Engineer: The target is a bacterial Rieske domain-containing protein: MPHAKPDELPSGGGGRWPAAGDNFRSVQWGDMEVGYTTTGPLDCTQLYQFGGLPGGVCPCPHYGYIFEGSIRATYPNTDWPDETATAGEVYFFPAGHILIYRERTKALELNPAFALQQCMDAMQRAGQKAERAQRERELQA

The starting binder is a nanobody: QLQLVESGGGLVQAGGSMRLSCAASRNIRDYGMGWHRQAPGKQRELVAKIFESYTEYADSVKGRFTISRDNTKNTVYLQMNSLKVEDTAVYYCAASDPLSIERYWGQGTQVTVSS

Predicted complex (target, then binder):
Amino acid sequence: MPHAKPDELPSGGGGRWPAAGDNFRSVQWGDMEVGYTTTGPLDCTQLYQFGGLPGGVCPCPHYGYIFEGSIRATYPNTDWPDETATAGEVYFFPAGHILIYRERTKALELNPAFALQQCMDAMQRAGQKAERAQRERELQA
Amino acid sequence: QLQLVESGGGLVQAGGSMRLSCAASRNIRDYGMGWHRQAPGKQRELVAKIFESYTEYADSVKGRFTISRDNTKNTVYLQMNSLKVEDTAVYYCAASDPLSIERYWGQGTQVTVSS
Repeated sequence: MPHAKPDELPSGGGGRWPAAGDNFRSVQWGDMEVGYTTTGPLDCTQLYQFGGLPGGVCPCPHYGYIFEGSIRATYPNTDWPDETATAGEVYFFPAGHILIYRERTKALELNPAFALQQCMDAMQRAGQKAERAQRERELQA
Repeated sequence: QLQLVESGGGLVQAGGSMRLSCAASRNIRDYGMGWHRQAPGKQRELVAKIFESYTEYADSVKGRFTISRDNTKNTVYLQMNSLKVEDTAVYYCAASDPLSIERYWGQGTQVTVSS
């Protein structure tokens, strides 16, 4: 129970974030969300900007290891230099980042559970709002 | 509670050099550190950022300014060379905690470049 293969972790946080689906499998063990992301290409700039995150950035610090691909973290509103982590590296992305996946990426990511939940819940709410707005436009056409 | 105090500003002739210092009240090893500036009537803008050996510069200062840090002295520096009148501003030191998006700011130091 306290161990698993990354691809056996619950899909979409075990139903907490169904839009993430298989792209972010995770489980909460203690105070940490243990996650496996299979993502990209994806630039999160607009997702974070319109996803209700403070200042368009993710306040959740991320700790991880990259199996395949790469993750670029940009810091437009903090004093961290922008950085790129690549396959075979462990990483720490401080609070205040925007993530960019320039290629298909597979990573283990360990996050403070409360901080991650706040970020994921906000982005899920923003996605649901955008989906409702799209349906309303289609019905009015 | 992190306090930042800038020093080293003043009046300098165009083409000259100046070094700013930012003294921190405690260990800054784990902080992202930066310099920003605000010219009269303009918004505050990034000048440079540093963490460990990684640096980033605004295009307008690249090749002329160098950010550095001395963790044993809890101090960050901005070496400014080939100064231009357009570099006239109040310069602010900033620090980012890795676990929060909030920043700590100094009170600033005036740099005036005369032609």

How does it sit?

Analyst: Every structure and effect on binding here is a model's prediction, not a measurement. Numbering runs sequentially along each chain, with no antibody scheme.

The nanobody gathers around the target loop from Tyr75 to Asp82. Target Asp79 hydrogen-bonds with binder Met33, His36 and Ser96 and forms a salt bridge with binder Arg103. In CDR2, Lys49 hydrogen-bonds to the loop's backbone, while Phe51 and Tyr54 rest against target Pro81. In CDR3, Pro98, Leu99 and Ile101 cover a nonpolar patch that includes target Pro61, Phe92 and Ala95.

Engineer: What does Gly32→Tyr/Phe51→Leu/Pro98→Tyr do to the nanobody?

Analyst: It is expected to reduce affinity sharply, and no reliable pose emerges. Binder Gly32, in CDR1, grazes target Asp79 and Trp80, while binder Phe51 and Pro98 both lie against that tryptophan. The tyrosines may crowd this area, but no substitution can be blamed individually.

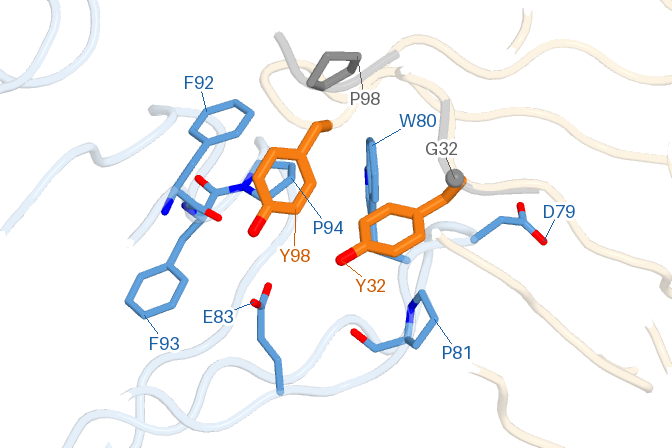
Pro98→Tyr and Gly32→Tyr are overlaid on the earlier pose near target Asp79, Trp80 and Phe92, with old side chains gray, new ones orange and target residues blue. Dashes in these pictures mark polar contacts in a single prediction; the description keeps to bonds found in a majority of the models.

Engineer: And Glu102→Ile alone, in CDR3?

Analyst: This mutant is predicted to bind far more weakly and cannot be placed with confidence. Binder Glu102 has no consistent contact with the target, so the contacts don't explain the result.

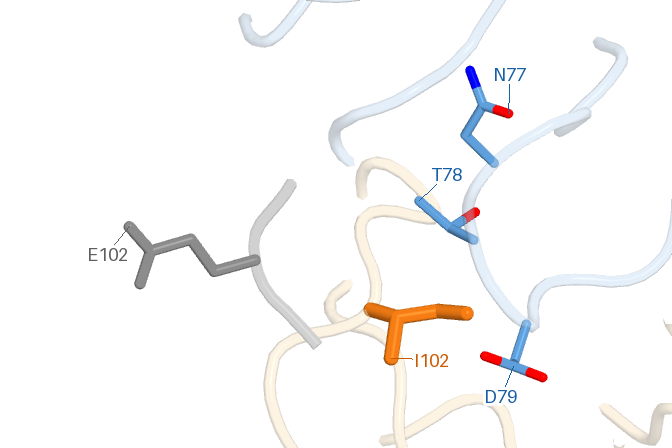
Glu102→Ile is overlaid on the earlier pose, with target Asn77, Thr78 and Asp79.

Engineer: What about Gly34→Asn/Tyr54→Ile/Arg103→Leu?

Analyst: It is expected to be a much weaker binder, with no dependable pose. Leucine cannot reproduce binder Arg103's salt bridge to target Asp79 or its hydrogen bond to the backbone of target Asn77. That is a plausible cause, although the other substitutions also border this loop.

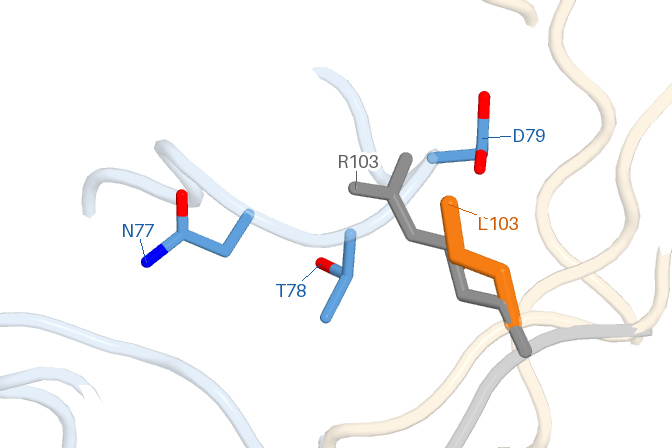
Arg103→Leu is superimposed on the earlier pose beside target Asn77, Thr78 and Asp79.

Engineer: How does Glu56→Lys fare, in CDR2?

Analyst: It is predicted to bind more tightly and becomes the running best. Binder Glu56 hydrogen-bonds to the backbone of target Asp82, but brings negative charges close together. Lysine trades that bond for a salt bridge with the same aspartate, so the gain probably comes from turning repulsion into attraction.

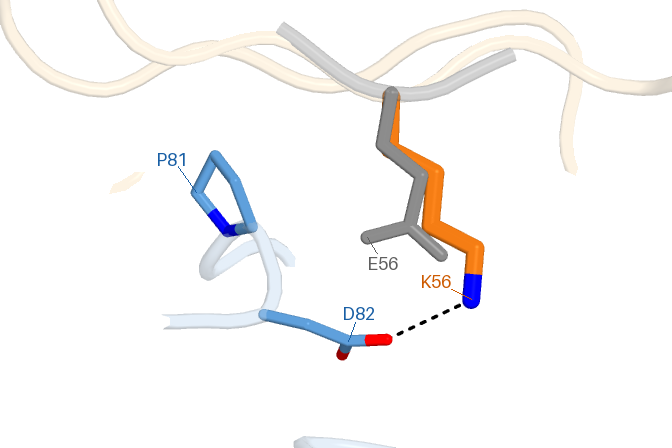
Glu56→Lys is shown beside target Pro81 and Asp82.

Engineer: From there, Tyr31→Asn/Lys56→Gln/Asp97→Glu?

Analyst: That combination is expected to enhance affinity, and all of it carries forward. Binder Gln56 gives up the salt bridge, but nestles against target Pro81 and Asp82 and hydrogen-bonds to the aspartate's backbone and side chain. Binder positions 31 and 97 only brush target Trp80, before and after. Packing against target Asp79 also shifts from binder His36 to Ser96. The neutral amide's fit may be what helps, though it isn't tested alone.

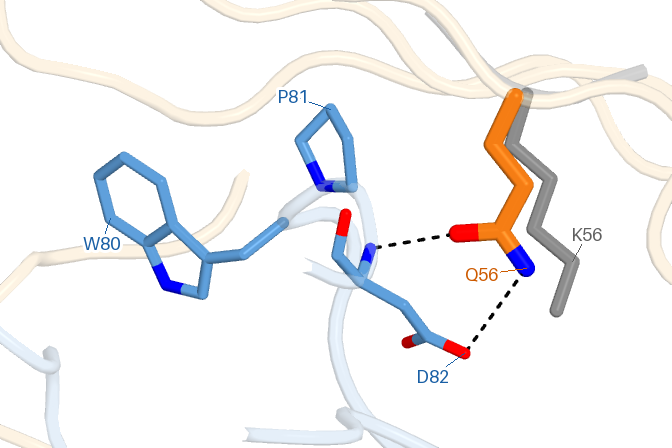
Lys56→Gln is shown with target Trp80, Pro81 and Asp82.

Engineer: What happens with Gln56→Arg/Ala94→Asn/Leu99→Tyr?

Analyst: It is predicted to bind much more weakly than the running best, and its placement is uncertain. It replaces the glutamine bonded to target Asp82, enlarges an alanine bordering target Asp79, and puts an aromatic ring where binder Leu99 meets target Pro61 and Phe92. Any of these could spoil the fit.

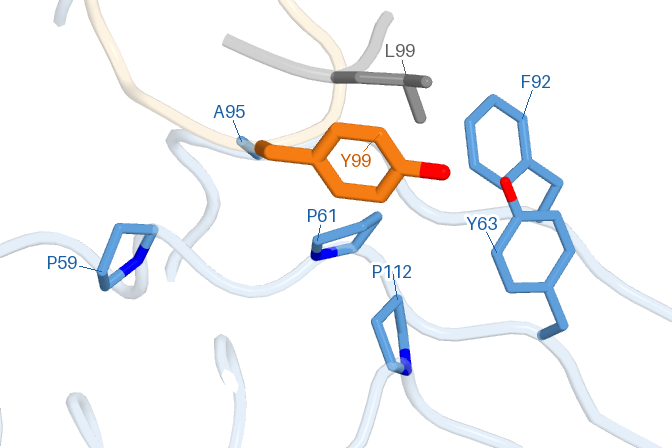
Leu99→Tyr is shown among target Pro59, Pro61, Tyr63 and Phe92.

Engineer: And Met33→His/Glu97→Met/Pro98→Phe?

Analyst: These substitutions are expected to reduce affinity greatly, leaving no trustworthy pose. Binder Met33 hydrogen-bonds backbone to backbone with target Asp79, as binder Pro98 does with target Ala95. Such bonds depend on local shape, so losing the rigid proline might disturb CDR3 along with its packing against target Trp80 and Phe92.

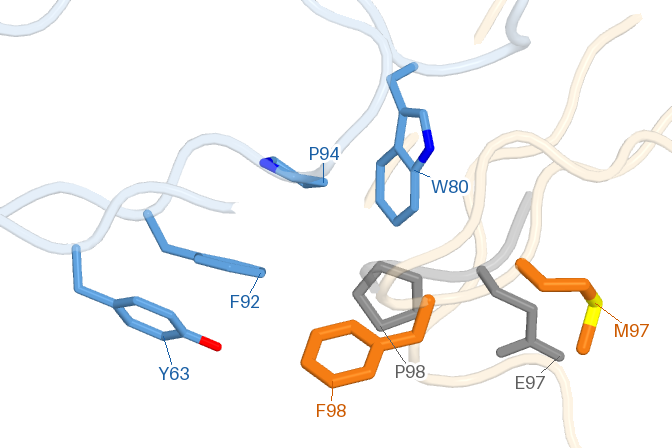
Pro98→Phe and Glu97→Met appear with target Tyr63, Trp80, Phe92 and Pro94.

Engineer: What about Tyr54→Arg/Ser100→Thr/Glu102→Ile?

Analyst: This mutant is expected to be a stronger binder and takes over as the running best. Binder Arg54 keeps the tyrosine's contact with target Pro81 and adds packing and a salt bridge with target Glu83, which plausibly contributes. Binder position 100 still just skims target Ala95, position 102 still has no stable partner, and binder Ile101 loses contact with target Pro54. Glu102→Ile carries forward despite its large predicted cost alone, so its effect appears to depend on the surrounding sequence.

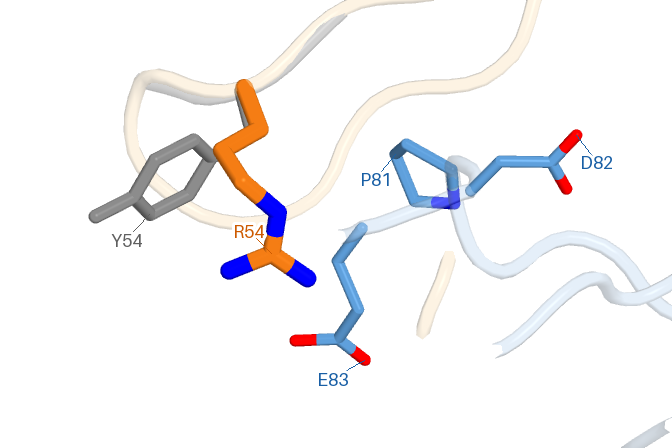
Tyr54→Arg is shown beside target Pro81, Asp82 and Glu83.

Engineer: How does Ile50→Phe/Ser96→Met/Thr100→Trp compare?

Analyst: It is predicted to bind far more weakly, with no convincing pose. Binder Ser96 sits against target Asp79 and Trp80, hydrogen-bonding to the aspartate's backbone and side chain. Methionine is larger and lacks the hydroxyl. The other substitutions add bulky rings where contact is only glancing, so crowding may also contribute.

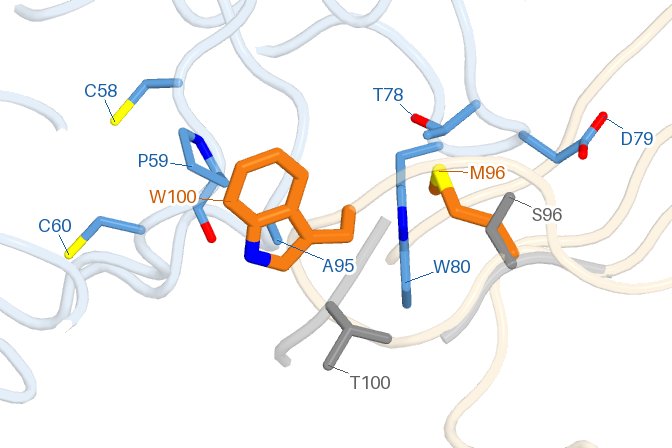
Thr100→Trp and Ser96→Met are overlaid on the earlier pose near target Pro59, Asp79, Trp80 and Ala95.

Engineer: And Lys49→Phe/Pro98→Glu/Arg103→Thr?

Analyst: A much weaker binder is expected, and its position is unresolved. Phenylalanine cannot supply binder Lys49's hydrogen bonds to the backbone of target Tyr75, Thr78 and Trp80. Threonine cannot keep the salt bridge to target Asp79, and glutamate would bring charge against target Trp80 and Phe92. Each is a plausible cost.

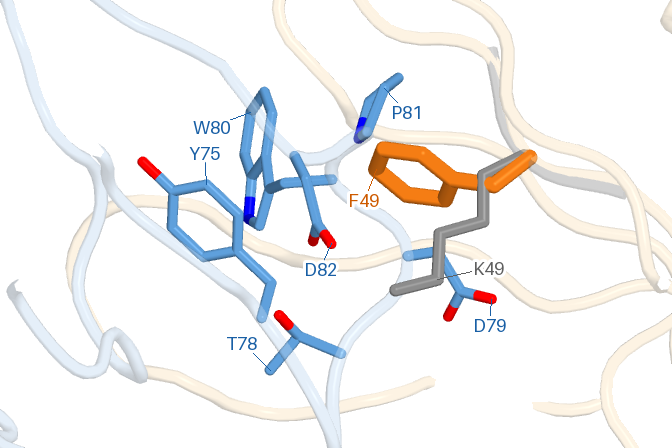
Lys49→Phe is superimposed on the earlier pose beside target Tyr75, Thr78, Asp79 and Trp80.

Engineer: What does Gly32→Val/Ile50→Thr/Arg54→Met do?

Analyst: It is expected to reduce affinity steeply, and no clear pose results. Methionine lacks the charge that pairs binder Arg54 with target Glu83. Yet earlier designs dock with an uncharged tyrosine there, so the substitutions at binder positions 32 and 50, both at the fringe of target Asp79, may matter too.

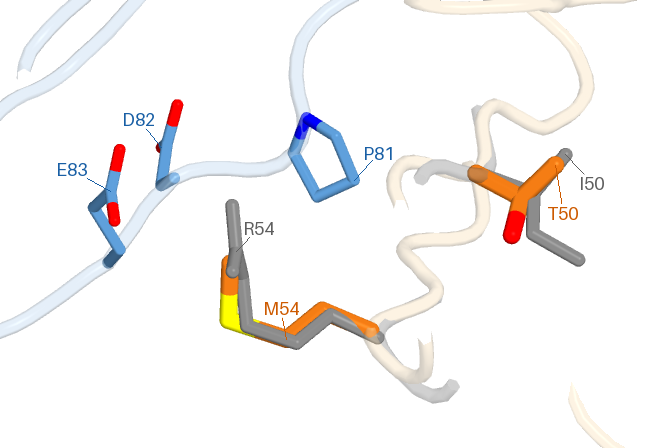
Arg54→Met and Ile50→Thr are overlaid on the earlier pose near target Pro81, Asp82 and Glu83.

Engineer: How about Gly34→Lys/Lys49→Trp/Ala95→Met?

Analyst: This mutant is predicted to bind much more weakly and has no reliable placement. Binder Gly34 and Ala95 are small residues just grazing target Asp79, where long side chains may not fit. Tryptophan also removes the amine through which binder Lys49 holds the target loop's backbone.

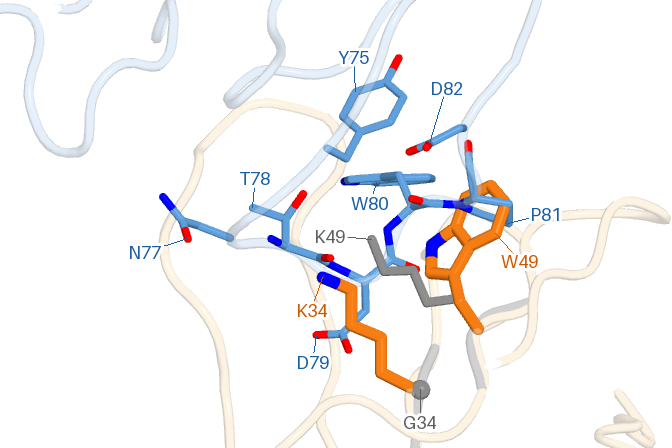
Lys49→Trp and Gly34→Lys are laid onto the earlier pose around target Tyr75, Asp79 and Trp80.

Engineer: And Thr55→Val/Glu97→Ala/Arg103→Ser?

Analyst: It is expected to be a far weaker binder, again without a settled pose. Binder Thr55 and Glu97 make only faint contact, with target Pro81 and Trp80 respectively. Losing binder Arg103's hold on target Asn77, Thr78 and Asp79 seems the likelier cause. That fits the leucine and threonine mutants at this position, though none isolates it.

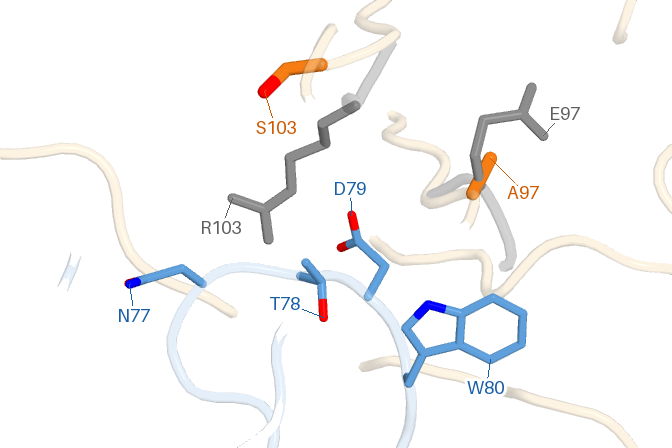
Arg103→Ser and Glu97→Ala are overlaid on the earlier pose beside target Asn77 through Trp80.

Engineer: What happens with Asn31→Tyr/Phe51→His/Leu99→Tyr?

Analyst: It is predicted to bind far more weakly, although it still docks. Binder His51 keeps the phenylalanine's contacts with target Trp80 and Pro81, while binder Tyr31 has no lasting contact. Binder Tyr99 retains target Phe92 but exchanges target Pro61 for Pro94. Elsewhere, binder Met33 loses its backbone bond to target Asp79, binder Ser96 its bond to that aspartate's side chain, and binder Lys49 its packing against target Trp80. This suggests the disturbance spreads into the interface's center.

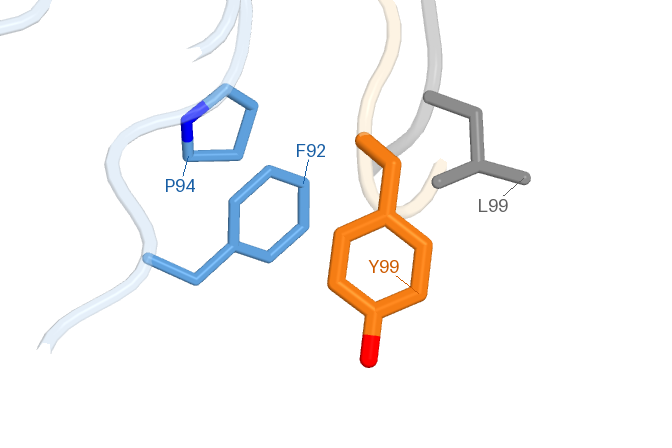
Leu99→Tyr appears with target Phe92 and Pro94, the old binder laid onto the new pose.

Engineer: And Ile101→Val, in CDR3?

Analyst: Affinity is expected to stay about the same, so the running best keeps isoleucine. Both side chains rest against target Ala95, suggesting that the extra carbon adds little.

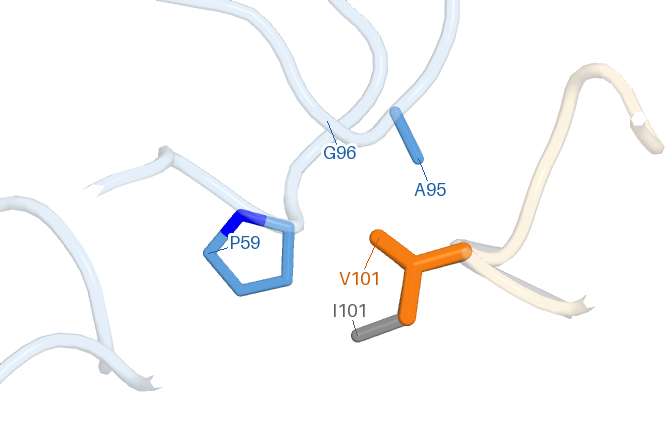
Ile101→Val is shown with target Pro59, Ala95 and Gly96.

Engineer: Which design is best overall?

Analyst: The one carrying Tyr31→Asn/Tyr54→Arg/Glu56→Gln/Asp97→Glu/Ser100→Thr/Glu102→Ile. It is predicted to bind far more tightly than the start, with a confidently modelled interface. Its sequence is: QLQLVESGGGLVQAGGSMRLSCAASRNIRDNGMGWHRQAPGKQRELVAKIFESRTQYADSVKGRFTISRDNTKNTVYLQMNSLKVEDTAVYYCAASEPLTIIRYWGQGTQVTVSS

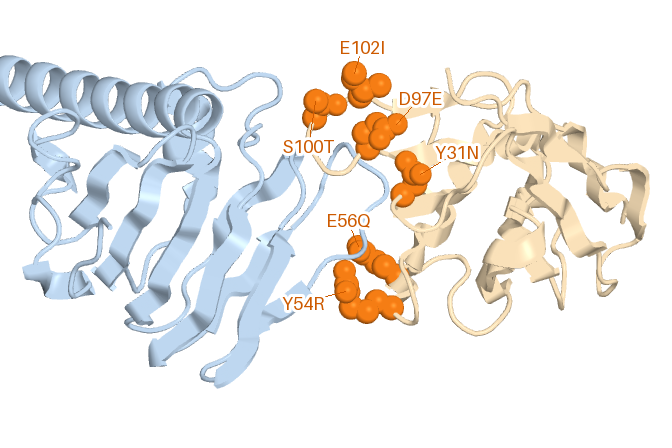
The whole final complex shows the target in pale blue and the binder in pale orange, with side chains that differ from the start as orange spheres.

Engineer: So what does this target want from a binder?

Analyst: The predictions favor a polar grip on the loop around target Asp79. On the binder, that means Met33's backbone, hydrogen bonding from His36, a small hydroxyl at 96, lysine at 49 for the loop's backbone and arginine at 103 for the salt bridge. Alongside, they favor nonpolar packing: binder Phe51 against target Trp80 and Pro81, binder Pro98 and Leu99 around target Phe92, and isoleucine or valine at 101 against target Ala95.

The predicted gains accompany substitutions facing target Asp82 and Glu83, with a hydrogen-bond donor such as glutamine at binder position 56 and a long, positive side chain at 54. The predictions argue against a negative charge at 56, against replacing binder Lys49, Pro98 or Arg103, and against enlarging the small binder residues at 32, 34 and 94 to 96. Only the first of those warnings rests on an isolated substitution; the others are inferred from combined mutants.